Interviewer: What chemical problem does this site pose for a nanobody? The target is a UPF0147 family protein from Archaea, and its sequence is: MKAEQLNPLADVITVLGDIASDQNVPRNVRARMQGLLSRMQSPAEQSVKVHDAHNALDEVSGDINLDPFTRTQVYSAISMLEKLQ
The starting nanobody is: QVQLVESGGGLVQPGGSLRLSCAASGFTLSKATMAWFRQAPGKEREGVSWLGPFIDRTTYVDSVKDRFTISRHNANNTVYLQMNMLKPEDTAIYYCAAEVFDESSDGYELYDYWGQGTQVTVSS

Folding the sequences together gives this model.
């Protein structure tokens, strides 16, 4: 239990990094993911980071220009965050 | 000021190797997407390799997979492109590029920066 809670954001960060570096992802989405990744590296509390990430990904999920693969990645990251609430 | 300075280009025989360097300044290297592009005479500039922010995800165009390796060396604030098994088709001016985001904008703006380029010529 404690080990999982000590590394709960690692999988989310990996997904965000995949999106941020994928050249098929629209530039505005890559920028948002780069910004979120930067904030996830800060010393902020986990609950703050979880809410921040969830809000950012909710905004991105509404972008009509995402291809199906990227949209699946976004929903997967949201699902991971919901388990941390 | 953001600056990108490439070096390491030159003339090499087919099958040879070169390592390109991109010395970066004016931003935190690990926070940006770093990339190499190339432009052959009479052709459009094309992406070659990318190194993603923070987790260092590497991506390559299919034509260079298994031959080129992008890497970062934090002590020198430098990105490298190791190019092996070079082919005449790899002849081009190679450019280092960075996508750097501006946290101060509501839209999370990305700004592109480019080096001046370094010539790679692969000639039999």
């Amino acid at each position: 239990m404690k080990a999982e809670q000590l590394n709960p954001l690692a999988d989310v960060i990996t997904v965000l990094g995949d999106i941020a570096s994928d050249q098929n992802v629209p530039r505005n989405v890559r920028a948002r993911m780069q910004g979120l990744l930067s904030r996830m590296q800060s010393p902020a509390e986990q609950s703050v980071k979880v809410h921040d990430a969830h809000n950012a990904l909710d905004e991105v999920s509404g972008d009509i220009n995402l291809d199906p693969f990227t949209r699946t990645q976004v929903y997967s990251a949201i699902s991971m965050l919901e388990k941390l609430q | 000021q953001v600056q990108l300075v490439e070096s390491g280009g030159g003339l090499v025989q087919p099958g040879g190797s070169l390592r390109l360097s991109c010395a970066a300044s004016g931003f935190t290297l690990s926070k940006a997407t770093m990339a190499w592009f190339r432009q052959a005479p009479g052709k459009e500039r094309e992406g070659v390799s990318w190194l993603g922010p923070f987790i260092d995800r590497t991506t390559y165009v299919d034509s260079v997979k298994d031959r080129f390796t992008i890497s970062r060396h934090n002590a020198n604030n430098t990105v490298y492109l190791q190019m092996n098994m070079l082919k005449p088709e790899d002849t081009a001016i190679y450019y280092c590029a960075a996508e750097v985001f501006d946290e101060s904008s509501d839209g999370y703006e990305l700004y592109d920066y480019w080096g001046q380029g370094t010539q790679v010529t692969v000639s039999s």

Designer: The site is mostly helical and mixes two characters. The target's R27, R30, R32 and R39 make it strongly positive, while I13, A20, A31 and L37 offer small greasy patches, and D18 is a lone acid. A binder needs acids for the arginines, a base for D18, and hydrophobic side chains for the rest. The starting design tries this with two loops, CDR2 and CDR3. Nothing here was measured in a lab: a structure prediction model supplies both the structures and the verdict on each mutant.

Interviewer: Take R57→K + E103→Q, in CDR2 and CDR3. How would you rate this mutant for affinity?

Designer: Null, most likely: it is predicted to be about level with the starting design, which stays the best design so far. The binder's R57 forms a salt bridge with the target's D18, and K57 keeps it, presumably because lysine is also positively charged. E103 hydrogen-bonds to the target's S38; Q103 has no steady contact, at no visible cost.

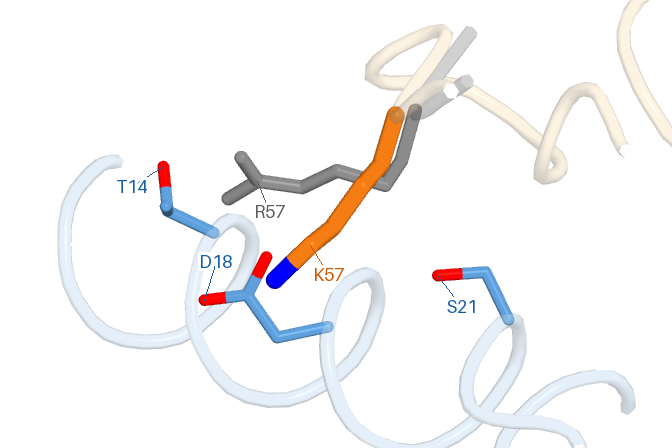
R57→K beside the target's T14, D18 and S21, with the old side chain gray, the new one orange and the target blue. These views use one predicted model apiece and draw its polar contacts as dashes; the text counts only contacts that most of the models share.

Interviewer: Next, R57→Y + D112→G. Does this render the binder less effective?

Designer: Yes, much less effective, by prediction, so neither replacement is kept. R57 pairs with the target's D18, and D112, in CDR3, pairs with the target's R27. Tyrosine and glycine carry no charge, so both salt bridges would be lost, which may explain the drop. The model doesn't place the new residues reliably, and the pair can't be separated.

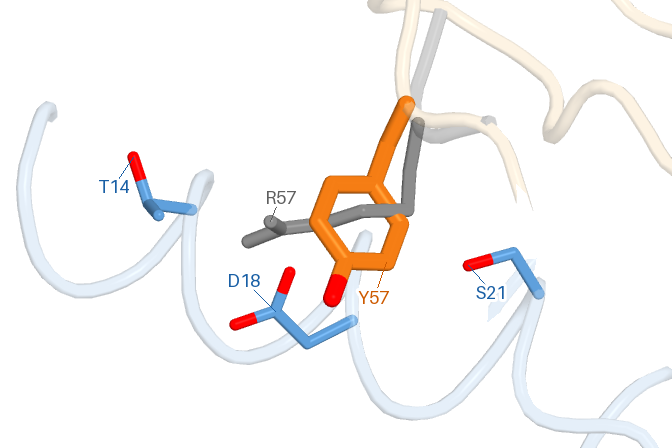
R57→Y laid onto the earlier design's pose, near the target's T14, D18 and S21.

Interviewer: Now I55→Y + D112→E. Enhancing, neutral or detrimental?

Designer: Detrimental, the model expects, and the best design so far is unchanged. I55, in CDR2, nestles against the target's T14 and G17, while D112 holds R27. Glutamate keeps the negative charge, so the bulkier tyrosine is one suspect, but the mutant's contacts are too uncertain to assign blame.

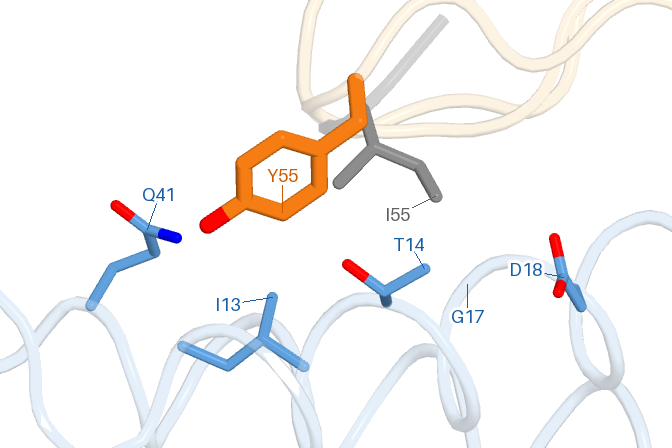
I55→Y near the target's I13, T14, G17, D18 and Q41.

Interviewer: How would F54→L + D112→W change engagement with the target?

Designer: It weakens engagement, according to the prediction, and is set aside. F54, in CDR2, lies against the target's L37, S38 and Q41. Leucine is still greasy but smaller and not aromatic; tryptophan at 112 gives up the charge that pairs with R27. Either loss could contribute, and the new contacts can't be read with confidence.

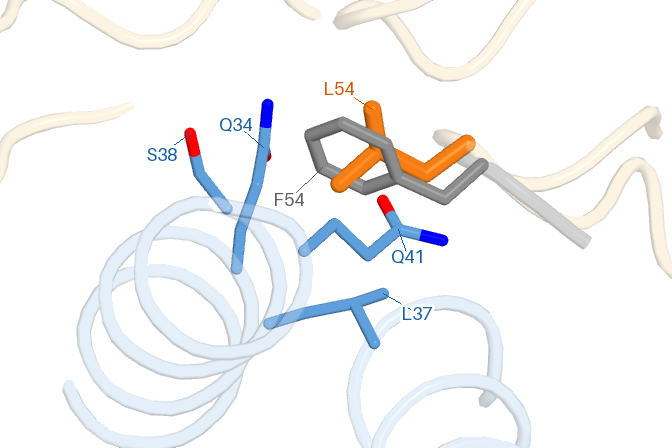
F54→L near the target's Q34, L37, S38 and Q41.

Interviewer: F101→S + L110→T changes two CDR3 residues. Your rating?

Designer: Negative, most likely, and by a large margin; the best design so far stands. F101 covers the target's Q34 and G35. L110 rests on R27, R30 and A31, and its backbone also hydrogen-bonds to R27. Serine and threonine are smaller and more polar, so lost hydrophobic contact is a plausible reason, though the two effects are entangled and the new pose is unclear.

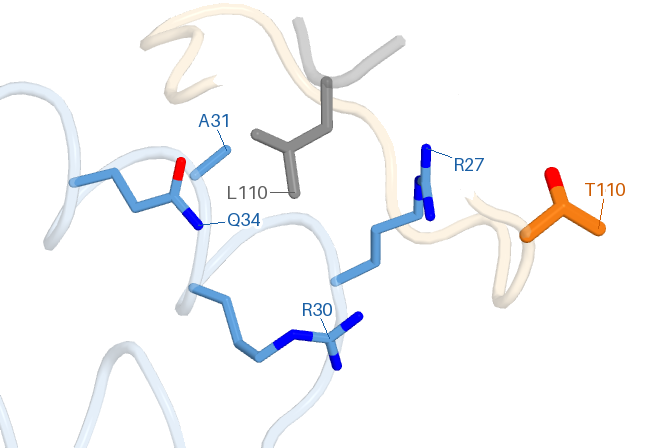
L110→T laid onto the earlier design's pose, near the target's R27, R30, A31 and Q34.

Interviewer: What about W50→L + Y108→W? Is the binder less effective?

Designer: No; equally effective, as far as the prediction can tell, so the best design so far doesn't change. In CDR2, L50 still covers the target's Q23, as W50 does. In CDR3, Y108 only grazes A31 and R39, whereas W108 settles on R32. That new contact brings no predicted gain.

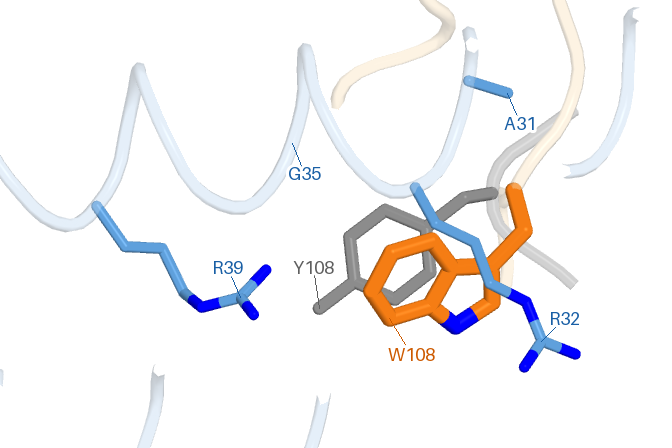
Y108→W near the target's A31, R32, G35 and R39.

Interviewer: P53→T + I55→T puts two threonines into CDR2. How do you classify it?

Designer: Detrimental, by prediction, so both original residues stay. P53 sits on the target's A20 and Q34, and I55 on T14 and G17. Threonine is more polar than either, which may suit these patches less well. The mutant's placement is uncertain, and the two replacements aren't tested apart.

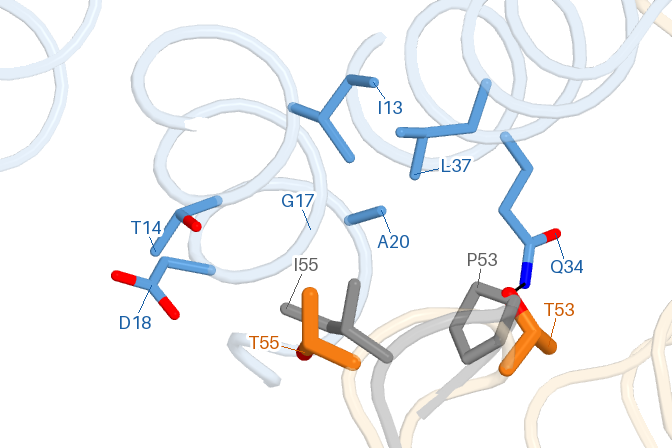
P53→T and I55→T near the target's I13, T14, G17, D18, A20, Q34 and L37.

Interviewer: Y108→Q + E109→Y, side by side in CDR3: what happens to engagement?

Designer: It strengthens engagement, the model predicts, and both replacements carry forward into a new best design so far. The contacts don't say why. Q108 makes only light contact with the target's A31, R32, G35 and R39; E109 touches nothing steadily, and Y109 just brushes A31. The hydrogen bond from the binder's E103 to S38 even disappears.

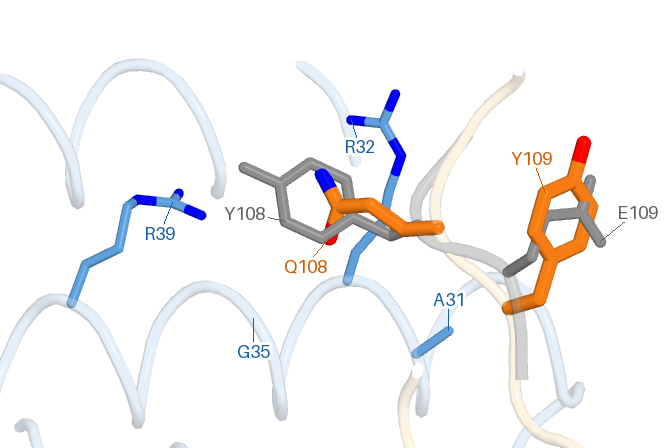
Y108→Q and E109→Y near the target's A31, R32, G35 and R39.

Interviewer: On that background, rate Y111→E, also in CDR3.

Designer: Positive, most likely, for predicted affinity, so E111 is carried forward too. Both Y111 and E111 touch the target's R27 only lightly. Glutamate's negative charge near that arginine is a reasonable explanation, since this is the only replacement made. The binder's I55 also picks up contact with I13.

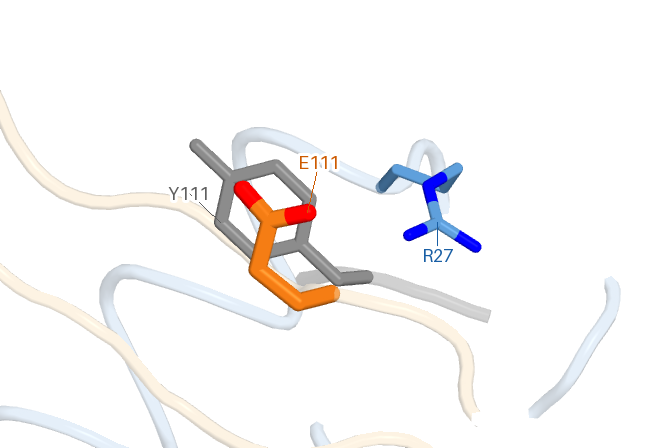
Y111→E beside the target's R27.

Interviewer: D112→E, alone this time. Less effective?

Designer: Yes, less effective, in the model's estimate, and D112 stays. Yet E112 retains the salt bridge to the target's R27, and the binder's G107 gains a backbone hydrogen bond with R32. The listed contacts therefore don't explain the drop; glutamate's extra length may simply suit this spot less well. It may also have contributed to the fall of I55→Y + D112→E.

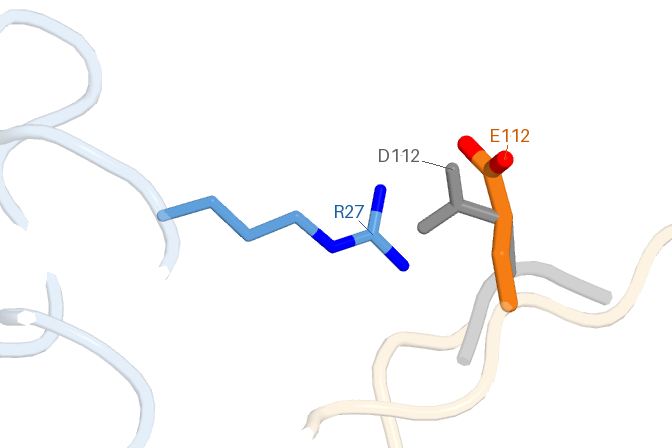
D112→E beside the target's R27.

Interviewer: And F54→K alone: enhancing, neutral or detrimental?

Designer: Strongly detrimental, by prediction; F54 remains in the best design so far. The phenylalanine covers the target's L37, S38 and Q41. Lysine swaps an aromatic ring for a flexible, charged chain, a likely poor match for the greasy L37. The model gives no trustworthy position for K54.

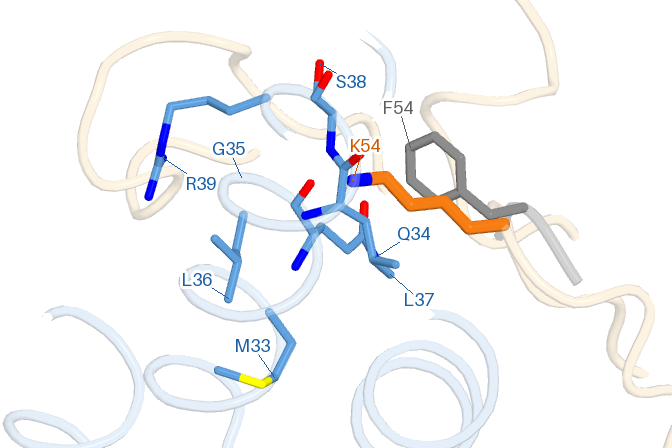
F54→K laid onto the earlier design's pose, near the target's M33, Q34, G35, L36, L37, S38 and R39.

Interviewer: L29→V + R57→K pairs a CDR1 residue with a familiar CDR2 one. What does it do to engagement?

Designer: It strengthens engagement, the prediction says, and both replacements join the best design so far. K57 keeps the salt bridge to the target's D18 and the contact with S21. Residue 29 has no steady target contact before or after, and I55 loses its touch on I13. Nothing in the contacts accounts for the gain, and R57→K was neutral when paired with E103→Q, so the credit stays unassigned.

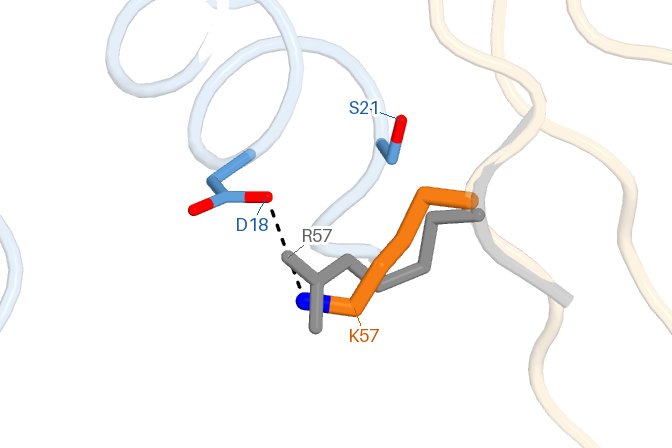
R57→K near the target's D18 and S21.

Interviewer: Rate I55→Q on its own.

Designer: Negative, most likely, and heavily so; I55 stays. The isoleucine sits on the target's T14 and G17, but Q55 rests on I13 instead, and K57 loses its contact with S21. A polar side chain in a spot that suits a greasy one is the probable problem.

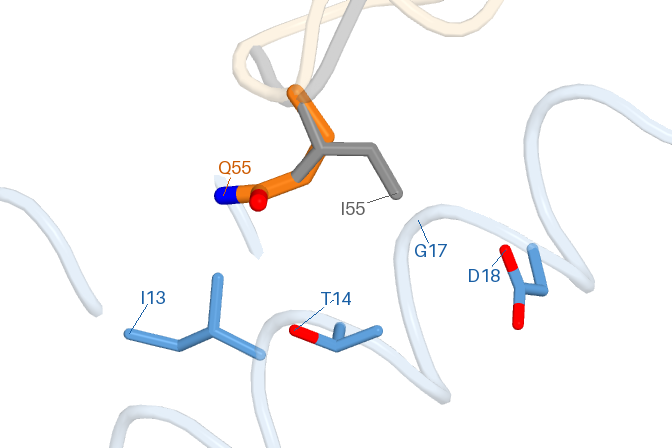
I55→Q near the target's I13, T14, G17 and D18.

Interviewer: D102→S + Q108→Y restores the original tyrosine at 108. Does it make the binder less effective?

Designer: Yes, less effective, by prediction, so the best design so far keeps D102 and Q108. This happens even though Y108 contacts the target's A31, R32, G35 and R39 more fully than Q108 and hydrogen-bonds to R39. Residue 102 touches nothing steadily in either form. The contacts don't explain the result, which shows that more contact needn't mean a better prediction.

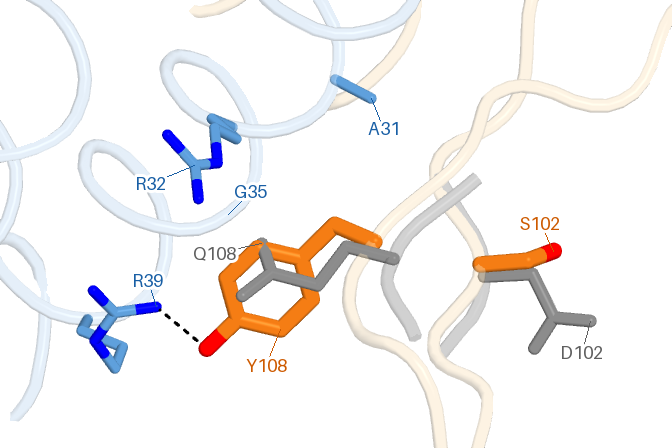
D102→S and Q108→Y near the target's A31, R32, G35 and R39.

Interviewer: I55→W + F101→W installs two tryptophans. Your classification?

Designer: Detrimental, with a large predicted loss, and neither is kept. I55 fits against the target's T14 and G17, F101 against A31, Q34 and G35. Both tryptophans are greasy but bulkier, so crowding is possible. With no dependable pose, that remains a guess, and the pair hides which one matters more.

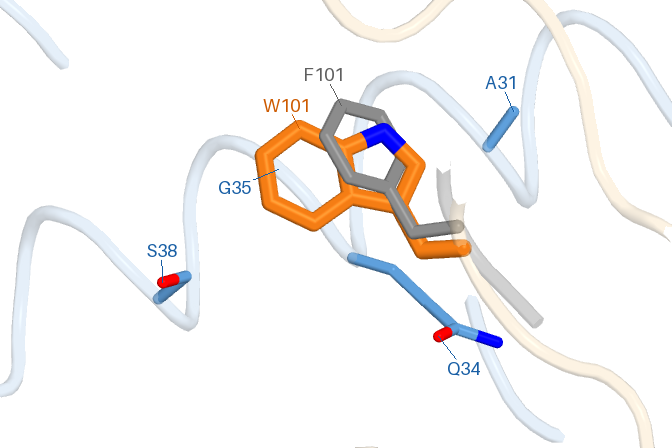
F101→W near the target's A31, Q34, G35 and S38.

Interviewer: How does I55→W + E99→Q alter engagement?

Designer: It weakens engagement greatly, the model predicts, leaving the best design so far as it was. E99, in CDR3, forms salt bridges with the target's R27 and R30. Glutamine is similar in size but uncharged, so it can't replace them. W55 may add to the harm; the two aren't separated, and the new contacts are unclear.

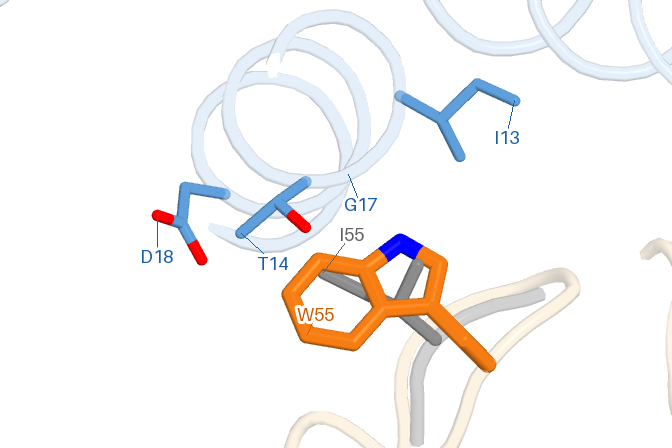
I55→W near the target's I13, T14, G17 and D18.

Interviewer: Last, T28→D + I55→Q. Your rating?

Designer: Negative, most likely, again by a wide margin, so neither replacement is adopted. Position 28, in CDR1, has no steady target contact as threonine or aspartate. Q55 again leaves the target's T14 and G17 for I13. Since I55→Q alone is also predicted to be far worse, it probably accounts for much of this loss.

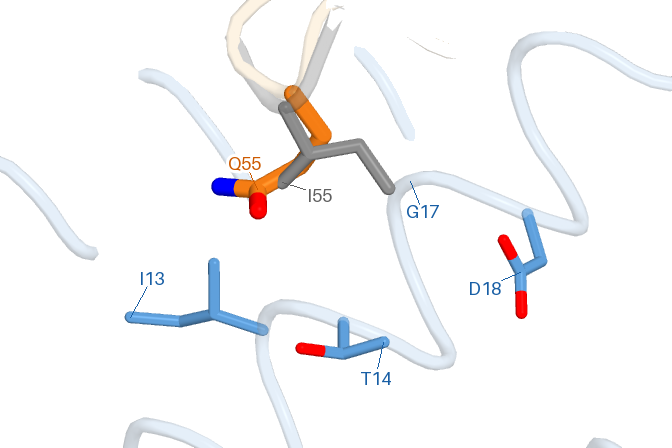
I55→Q near the target's I13, T14, G17 and D18.

Interviewer: Which design ends up best?

Designer: The one carrying L29→V, R57→K, Y108→Q, E109→Y and Y111→E. It is predicted to be far better than the start, with moderate confidence in its interface. Whether it really binds is unknown. Its sequence is: QVQLVESGGGLVQPGGSLRLSCAASGFTVSKATMAWFRQAPGKEREGVSWLGPFIDKTTYVDSVKDRFTISRHNANNTVYLQMNMLKPEDTAIYYCAAEVFDESSDGQYLEDYWGQGTQVTVSS

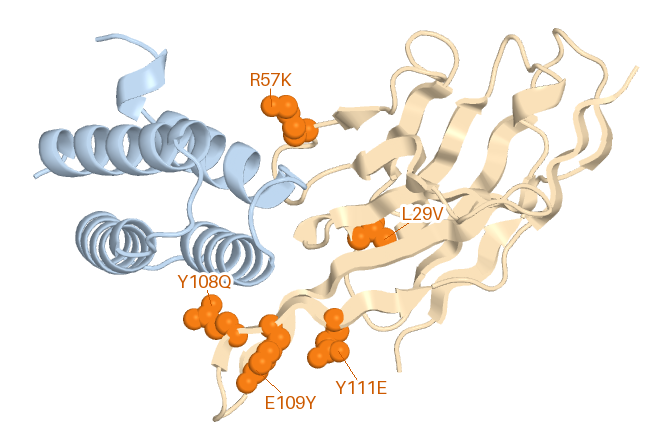
The whole final complex, with the target pale blue, the binder pale orange, and the side chains that differ from the start as orange spheres.

Interviewer: So what does this target want from a binder?

Designer: The predictions favor a greasy, medium-sized side chain at 55: isoleucine holds T14 and G17, glutamine fails alone, and every mutant with threonine, tyrosine or tryptophan there also falls. They favor an aromatic at 54, against L37, and above all no lysine. Keeping F101 and L110 is the safer choice, as is P53, though those were only changed in company.

For charge, they favor a base at 57 for D18, with lysine or arginine both workable, and acids facing the arginines: E99 for R27 and R30, and D112 for R27, where even glutamate does worse. E111 near R27 helps as well. The case for E99 is less certain, because it was only tested alongside a change at 55.

Position 50 seems tolerant, since leucine covers Q23 too. At 108, adding bulk or contact isn't a reliable route to improvement. What to avoid is polar replacements in the greasy spots, and lost or reversed charge opposite D18 and the arginines.